A binder for this site on a DUF2513 domain-containing protein from Campylobacterales faced a mixed chemical problem. The surface combined loops rich in charged and polar groups, which are costly to pull away from water, with nonpolar side chains on neighboring strands. Nothing was measured in the lab: both the structures and the effects described here were computed.

Target sequence: MKRDLELIRNIMIYLEENLQPSKEINSTDLPFYNENDENYQLMSEHLKLIIENGYIEVIKTPIKGFTLFSITRITTKGYDFLDALRNEKVWNQVKEKTLSVGGFTLSLLVDLGKEYIKNELFKI

Starting binder: SIVDERAPEALRSALRELKKLRDEGERQIREVREANGGITPEQYQVLYDASHAARHAVTQRFIADLRALEVLEAELKAASGQ

Here is the predicted structure of the unmutated complex.
């Protein structure tokens, strides 16, 4: 499975906009799949990457053949991701640089976004 | 297995229902916003809570259905001497 960076970013932005205190968002409630379960499984795999990077906290409800993720909060690392990459201009610059070098981690993308923002603030 | 045979359709059915409920909740919020030239936080929260509760119920029913299939599968294995 190739990582879809746009999907990861869009999930994080959606969570920032929609997550309320004391109201979890279930993985089944995310608007990043159609009526077919094929796209749900793909979205679910990207949600696992977000969890593994420590950007969100979830409650896992394991069922044979399926795990429900109940998203309860965005972590400090998750807000660092959003602070670095929610801005479309920053995001486009970071994507362009990572595609030209052919390799990246999510932590590298965040670091590049932070550096771009820092340079823009102090050069202006 | 029974779970492997039935879980994909159960998931698709739940996802269809959840999408309909999410779309209906968003439509209700949009209609209030358009009719009133905006929506108060209190109006928004009432509509959001109703949508959230309905979607929570569907999700809990789906989980319960899958767990019932797991129990049935375990009972059939025990009866067959597995």
């Amino acid at each position: 499975m190739k990582r879809d960076l746009e999907l990861i970013r869009n999930i994080m932005i959606y969570l920032e906009e929609n997550l309320q205190p004391s109201k979890e968002i279930n993985s089944t409630d995310l608007p990043f799949y159609n009526e077919n379960d094929e796209n749900y499984q793909l979205m679910s795999e990207h949600l696992k990457l977000i969890i593994e990077n420590g950007y969100i906290e979830v409650i896992k409800t394991p069922i044979k053949g399926f795990t429900l993720f109940s998203i309860t909060r965005i972590t400090t690392k998750g807000y660092d991701f959003l602070d670095a990459l929610r801005n479309e201009k920053v995001w486009n610059q970071v994507k362009e640089k990572t595609l030209s070098v052919g390799g990246f981690t999510l932590s590298l993308l965040v670091d590049l976004g932070k550096e771009y923002i820092k340079n823009e603030l102090f050069k202006i | 297995s029974i779970v492997d045979e039935r879980a994909p359709e159960a998931l698709r059915s739940a996802l269809r229902e959840l999408k309909k409920l999410r779309d209906e909740g968003e439509r209700q919020i949009r209609e209030v916003r358009e009719a009133n030239g905006g929506i108060t936080p209190e109006q928004y929260q009432v509509l959001y809570d109703a949508s959230h509760a309905a979607r929570h119920a569907v999700t809990q029913r789906f989980i319960a259905d899958l767990r019932a299939l797991e129990v049935l599968e375990a009972e059939l294995k025990a009866a067959s001497g597995q």

The starting design, a minibinder that met the target with two helices, served as the first lead. Every substitution was made in the binder, and each mutant was compared with the current lead.

## Mutant 1: Y48M and E70A

Y48M with E70A, both in helix 2, was strongly disfavored by the calculation. Binder Tyr48 had rested against target Gln20, while binder Glu70 touched target Ile63 and hydrogen-bonded to the backbone of Lys64. No reliable pose emerged. Losing the ring, the hydrogen bond or both may have been responsible.

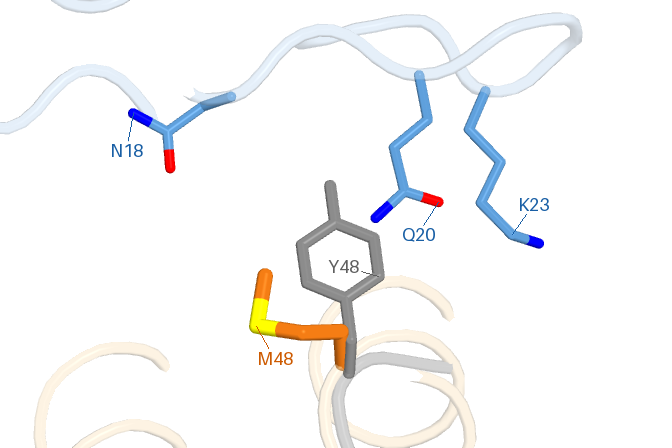
Y48M, overlaid on the earlier pose near target Asn18, Gln20 and Lys23, with the old side chain gray, the new one orange and target residues blue. In every panel, a dashed line is a polar contact in that particular model; some don't hold up in repeat predictions, and the text doesn't count them.

## Mutant 2: K19R and L66V

With K19R in helix 1 and L66V in helix 2, predicted binding was weaker. Binder Arg19 kept the lysine's contact with target Glu35 and added a salt bridge, and the smaller Val66 still reached target Ile63. These contacts did not explain the decline, a reminder that an added salt bridge does not guarantee a gain.

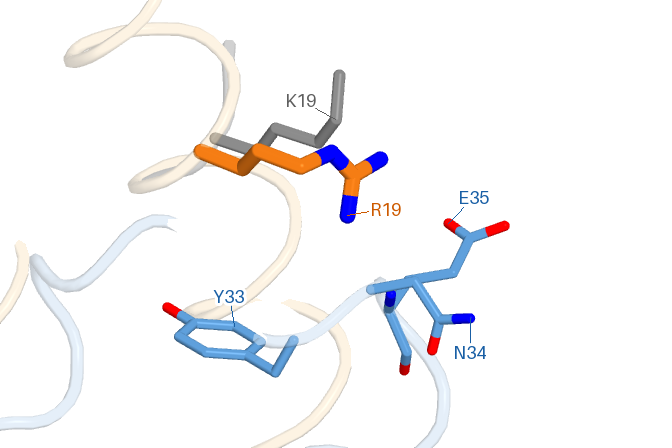
K19R beside target Tyr33, Asn34 and Glu35.

## Mutant 3: K19F and Q45L

K19F and Q45L together made predicted binding much weaker. Binder Lys19 had lain against target Glu35, and binder Gln45 had hydrogen-bonded to target Gln20. The mutant could not be placed with confidence, perhaps because both nonpolar replacements were poor partners for those polar groups.

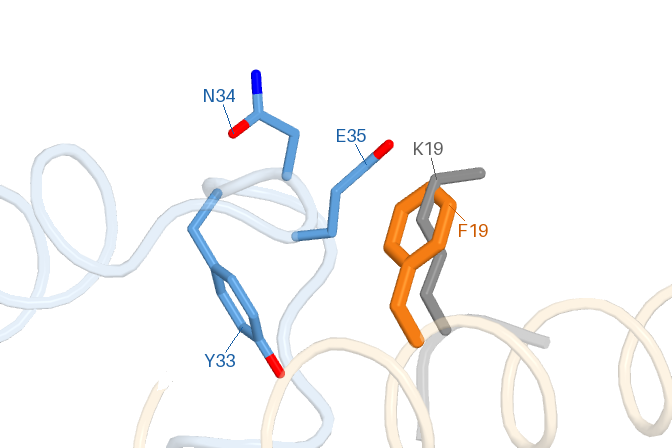
K19F near target Tyr33, Asn34 and Glu35.

## Mutant 4: H52Q and E70D

H52Q and E70D, in helix 2, left predicted binding about the same. Binder Gln52 preserved the histidine's hydrogen bond to the backbone of target Glu24. The shorter Asp70 only grazed target Ile63 and Lys64, which suggested that the hydrogen bond from Glu70 was dispensable, at least in this combination.

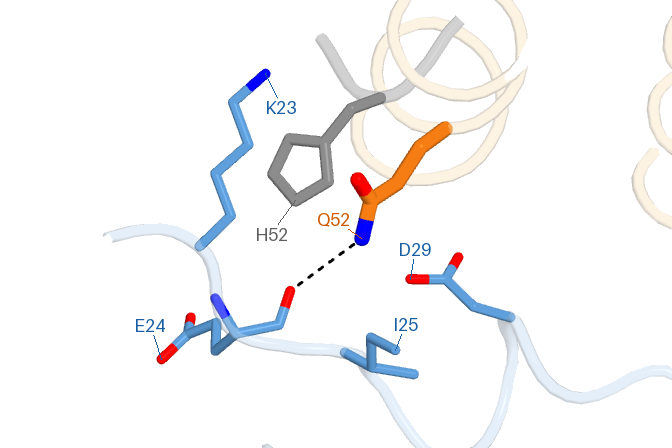
H52Q with target Lys23, Glu24, Ile25 and Asp29.

## Mutant 5: Q45N and L66F

The calculation disfavored Q45N with L66F. Binder Asn45, one carbon shorter than glutamine, lost the hydrogen bond to target Gln20, and binder Tyr48 lost its contact there too. Binder Phe66 touched target Lys64 as well as Ile63, but that extra packing may not have offset the loosening around Gln20.

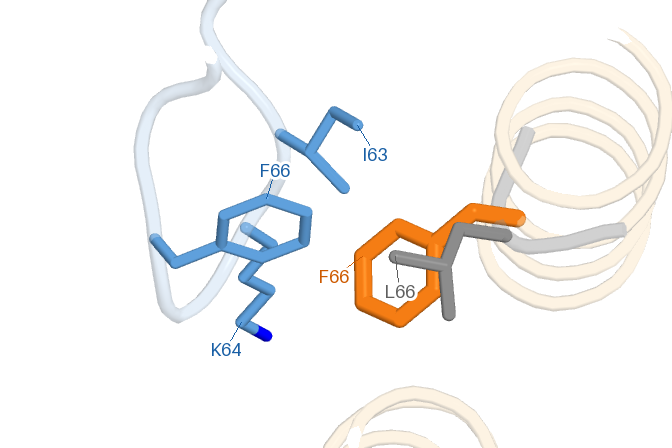
L66F alongside target Ile63, Lys64 and Phe66.

## Mutant 6: P8Y and I63E

Predicted binding was far weaker for P8Y, in helix 1, with I63E, in helix 2. Binder Pro8 had only brushed target Asp37, whereas binder Ile63 had packed against the target's own Ile63 and Leu68. No dependable pose was found. A carboxylate against those hydrocarbons was a plausible cause, though the bulky tyrosine could have contributed.

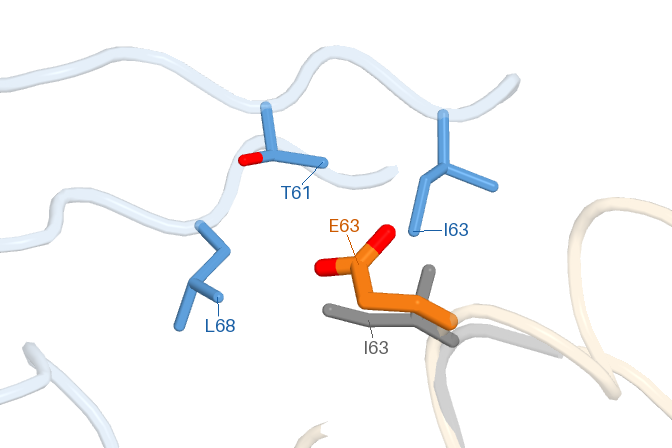
I63E, overlaid on the earlier pose, near target Thr61, Ile63 and Leu68.

## Mutant 7: R22W and Y48K

R22W in helix 1 and Y48K in helix 2 were heavily disfavored by the calculation. Binder Arg22 had hydrogen-bonded to the backbone of target Asp29 and lain against Pro31. The mutant's placement was uncertain. Rigid tryptophan may have lacked arginine's reach, while binder Lys48 offered no flat ring to target Gln20.

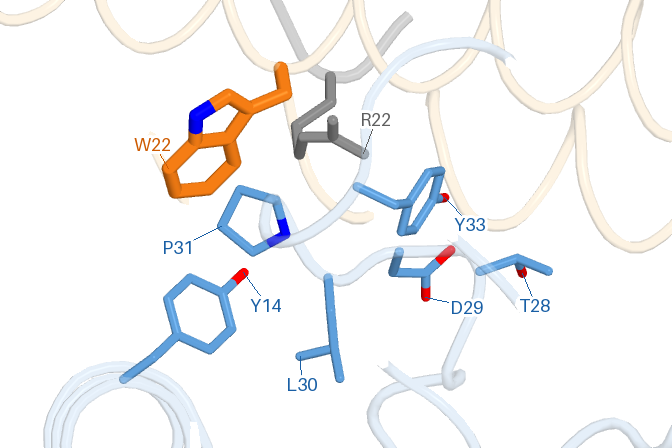
R22W near target Asp29, Leu30, Pro31 and Tyr33.

## Mutant 8: L11Y and E70W

Combining L11Y in helix 1 with E70W gave much weaker predicted binding. Binder Leu11 had touched target Asp37 and Phe66, and binder Glu70 had met target Ile63 and Lys64. Without a trustworthy pose, the cause stayed open: the tyrosine hydroxyl might have lacked a partner, or tryptophan might have crowded the Lys64 loop.

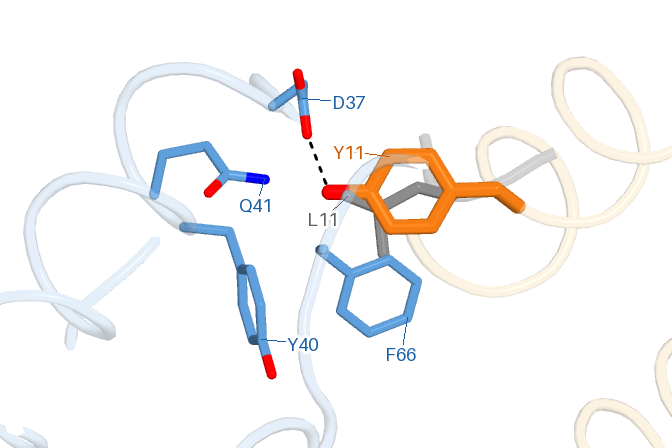
L11Y near target Asp37, Tyr40, Gln41 and Phe66.

## Mutant 9: L18F and K19F

The neighboring substitutions L18F and K19F sharply weakened predicted binding. Binder Leu18 had sat against target Thr28, and Lys19 against target Glu35. As in the earlier mutant carrying K19F, no convincing pose formed. That hinted that phenylalanine suited this acidic loop poorly, although it was never tested alone.

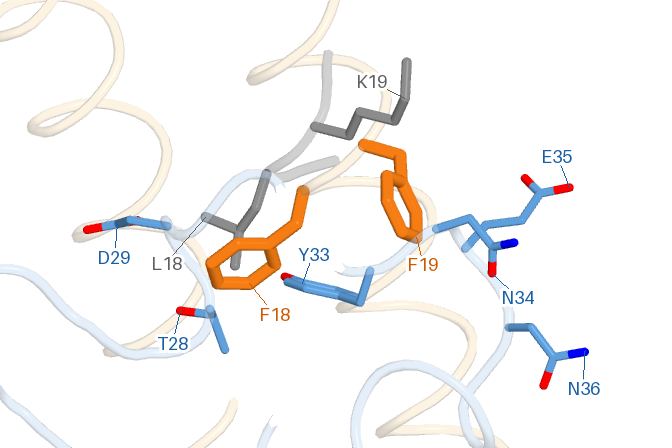
L18F and K19F near target Thr28, Asp29, Tyr33 and Glu35.

## Mutant 10: E17R and H52W

E17R in helix 1 with H52W was favored by the calculation. Binder position 17 had no steady target contact before or after. Binder Trp52 kept the hydrogen bond to the backbone of target Glu24 and added packing against Lys23. An indole can donate a hydrogen bond while covering a lysine's hydrocarbon stem, making it the likelier contributor, though the charge reversal at 17 could have helped. Both substitutions were carried forward in the new lead.

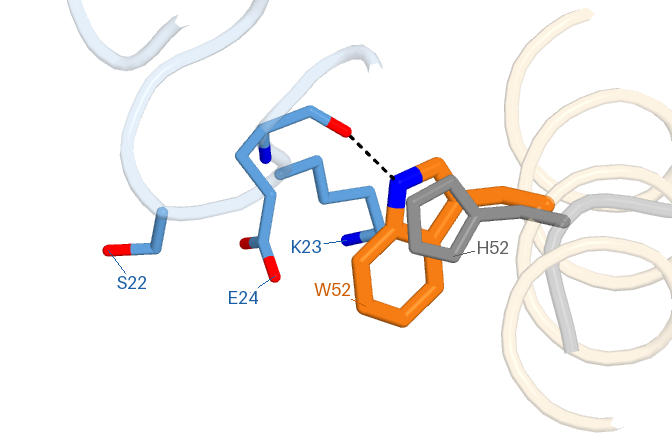
H52W beside target Ser22, Lys23 and Glu24.

## Mutant 11: Y48R and L66Y

Y48R with L66Y left predicted binding far weaker. Binder Arg48 traded the tyrosine's packing on target Gln20 and Lys23 for a hydrogen bond to the backbone of Asn18. Binder Tyr66 kept target Ile63 and bonded to the Lys64 backbone, but binder Ser1, Val3 and Asp4 all lost Lys64. The new hydrogen bonds apparently did not repay what was displaced.

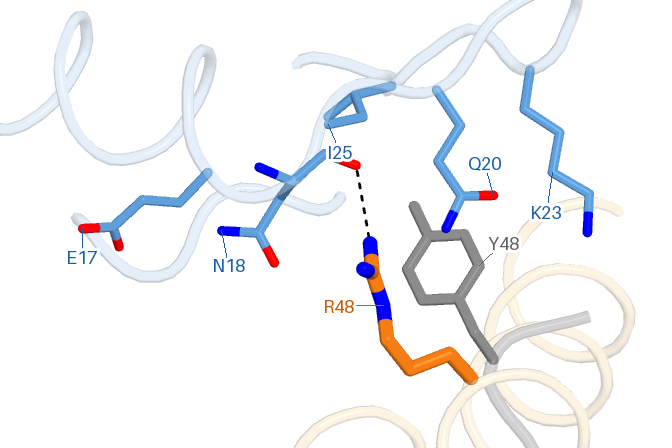
Y48R with target Asn18, Gln20, Lys23 and Ile25.

## Mutant 12: V3I and L11M

The calculation was indifferent to V3I and L11M, both in helix 1. Binder Ile3 touched target Lys64 as valine had. Binder Met11 retained target Phe66 and also reached Tyr40, so there seemed to be room for a longer nonpolar side chain, although the pair brought no clear benefit.

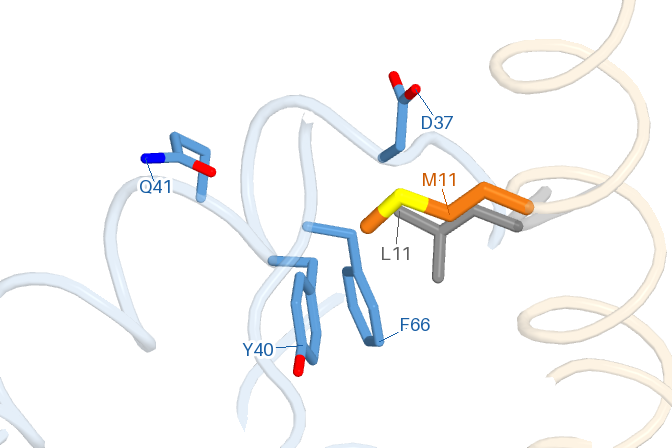
L11M near target Asp37, Tyr40, Gln41 and Phe66.

## Mutant 13: W52H and F62L

Predicted binding became weaker with W52H and F62L in helix 2. The restored binder His52 still bonded to the backbone of target Glu24 but no longer covered Lys23. Binder Leu62 touched target Phe66, as the phenylalanine had. The result fitted a useful role for the tryptophan, though losing the ring at 62 may also have mattered.

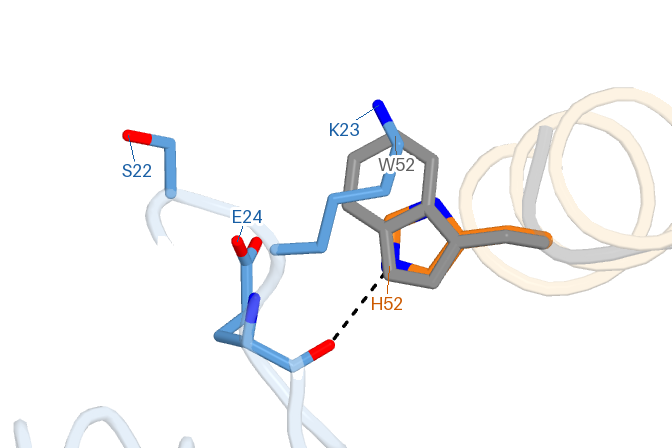
W52H beside target Ser22, Lys23 and Glu24.

## Mutant 14: R55V and I63M

The calculation strongly disfavored R55V with I63M, both in helix 2. Binder Arg55 had formed a salt bridge with target Asp29, and binder Ile63 had packed on target Thr61, Ile63 and Leu68. No pose was reliable. Since methionine remained nonpolar, the missing salt bridge was the more obvious suspect.

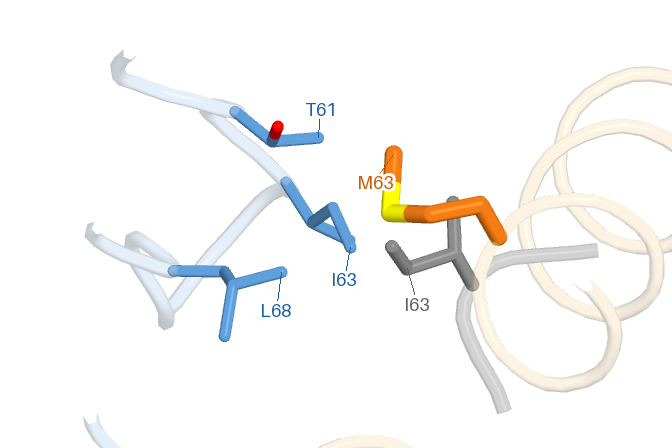
I63M, overlaid on the earlier pose, near target Thr61, Ile63 and Leu68.

## Mutant 15: R22S and E70L

R22S and E70L weakened predicted binding by a wide margin. Binder Arg22 and Glu70 had hydrogen-bonded to the target backbone at Asp29 and Lys64, respectively, and the mutant found no secure placement. Serine was probably too short to substitute for arginine, and a leucine side chain cannot hydrogen-bond.

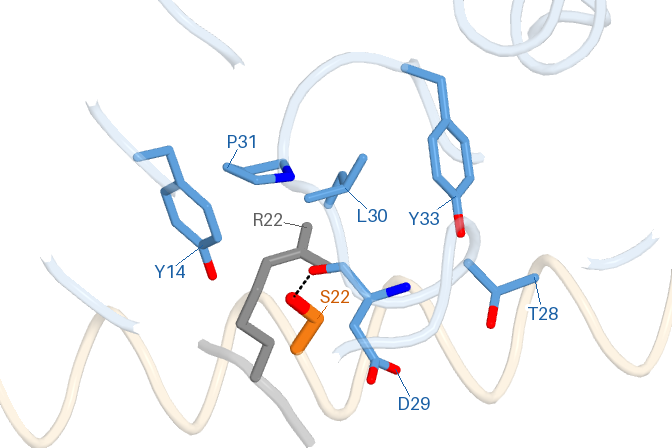
R22S near target Asp29, Leu30, Pro31 and Tyr33.

## Mutant 16: R22Y and R55F

For R22Y with R55F, predicted binding was much weaker. Both binder arginines had engaged target Asp29, one through its backbone and the other through its carboxylate. Neutral rings yielded no credible pose, suggesting that this acidic region needed long, positively charged partners.

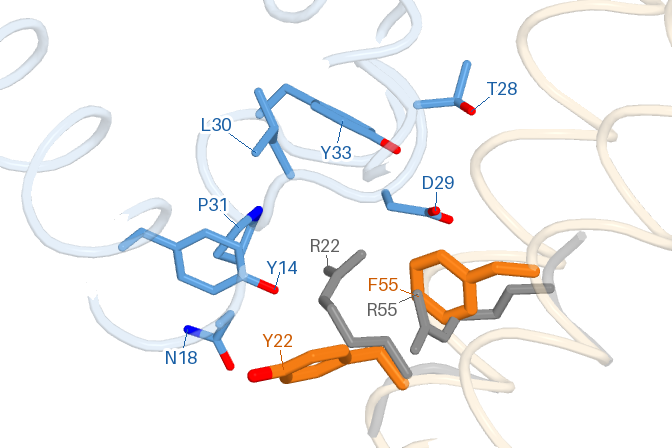
R22Y and R55F, overlaid on the earlier pose, near target Thr28, Asp29, Leu30 and Pro31.

## Mutant 17: R17V and K20R

R17V and K20R, in helix 1, made no appreciable difference to predicted binding. Neither binder position touched the target steadily in either design. Arg17 thus appeared replaceable, which lent indirect support to Trp52 as the source of the earlier gain.

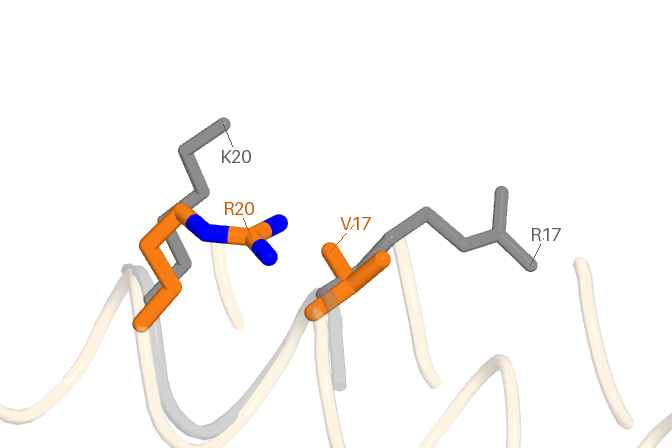
R17V and K20R, with no target residue close enough to be drawn.

## Mutant 18: L11F and R33A

L11F with R33A, both in helix 1, gave stronger predicted binding. In the current lead, binder Leu11 had packed only on target Phe66, whereas Phe11 reached Thr28, Tyr40, Ile63 and Phe66. Binder Pro8 and Arg12 gained contacts with target Ile63 and Phe66, respectively, while the helix's start loosened from target Lys64.

Binder position 33 made no steady contact, so the ring probably drove the gain, though it was not isolated. It may have filled the patch better than methionine while avoiding tyrosine's hydroxyl. Both substitutions joined the lead.

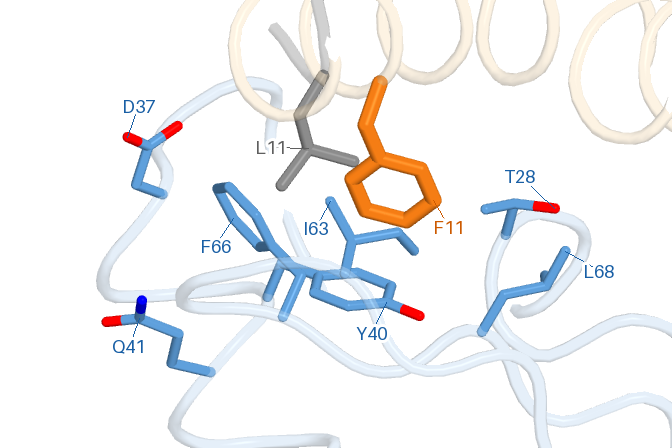
L11F among target Thr28, Tyr40, Ile63, Phe66 and Leu68.

## Mutant 19: R12Y and W52Y

R12Y in helix 1 with W52Y was strongly disfavored by the calculation. Binder Tyr12 lay against target Glu35 and Asn36, giving up the arginine's salt bridge to Asp37 and its packing on Phe66. Binder Pro8 and Phe11 also lost target Ile63. Because binder Tyr52 kept the tryptophan's contacts with target Lys23 and Glu24, position 12 was the likelier cause.

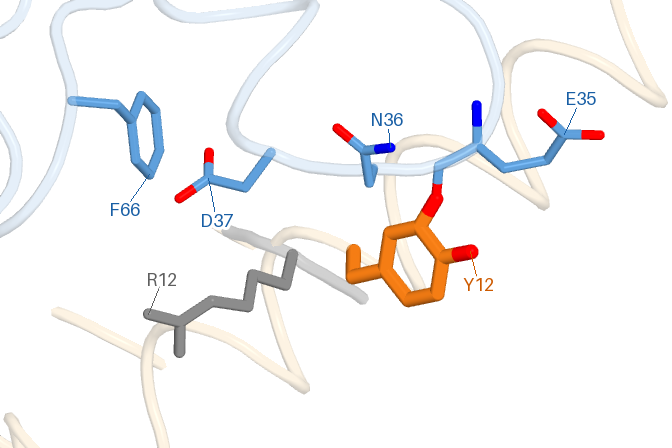
R12Y near target Glu35, Asn36, Asp37 and Phe66.

## What this target wants from a binder

The best design was mutant 18, carrying L11F, E17R, R33A and H52W. Its modelled interface was confident, and its predicted binding was far stronger than that of the start.

Final binder: SIVDERAPEAFRSALRRLKKLRDEGERQIREVAEANGGITPEQYQVLYDASWAARHAVTQRFIADLRALEVLEAELKAASGQ

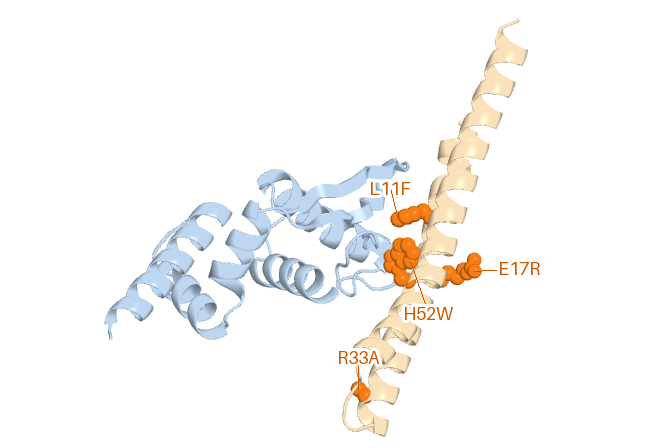
The final complex, with the target pale blue, the binder pale orange and side chains that differ from the start as orange spheres.

The predictions favored a nonpolar cluster with matched polar partners around it, although paired substitutions made each assignment an inference. Binder Phe11 filled the patch formed by target Thr28, Tyr40, Ile63 and Phe66, supported by binder Leu15, Leu18, Phe62 and Ile63. At binder position 52, they favored tryptophan, which both covered target Lys23 and bonded to the Glu24 backbone.

They also favored keeping binder Arg12 and Arg55 for salt bridges to target Asp37 and Asp29, Arg22 for the adjoining loop backbone, Lys19 beside target Glu35, and Gln45 and Tyr48 at target Gln20. Binder positions 17 and 20 appeared tolerant.

The calculation argued against replacing those arginines with neutral residues, putting phenylalanine at binder position 19, removing the ring at 48, placing charge at 63, or exchanging Leu66 for valine or a ring. Extra contacts alone did not ensure stronger predicted binding; the favored mutants added packing while preserving the salt bridges to target Asp29 and Asp37.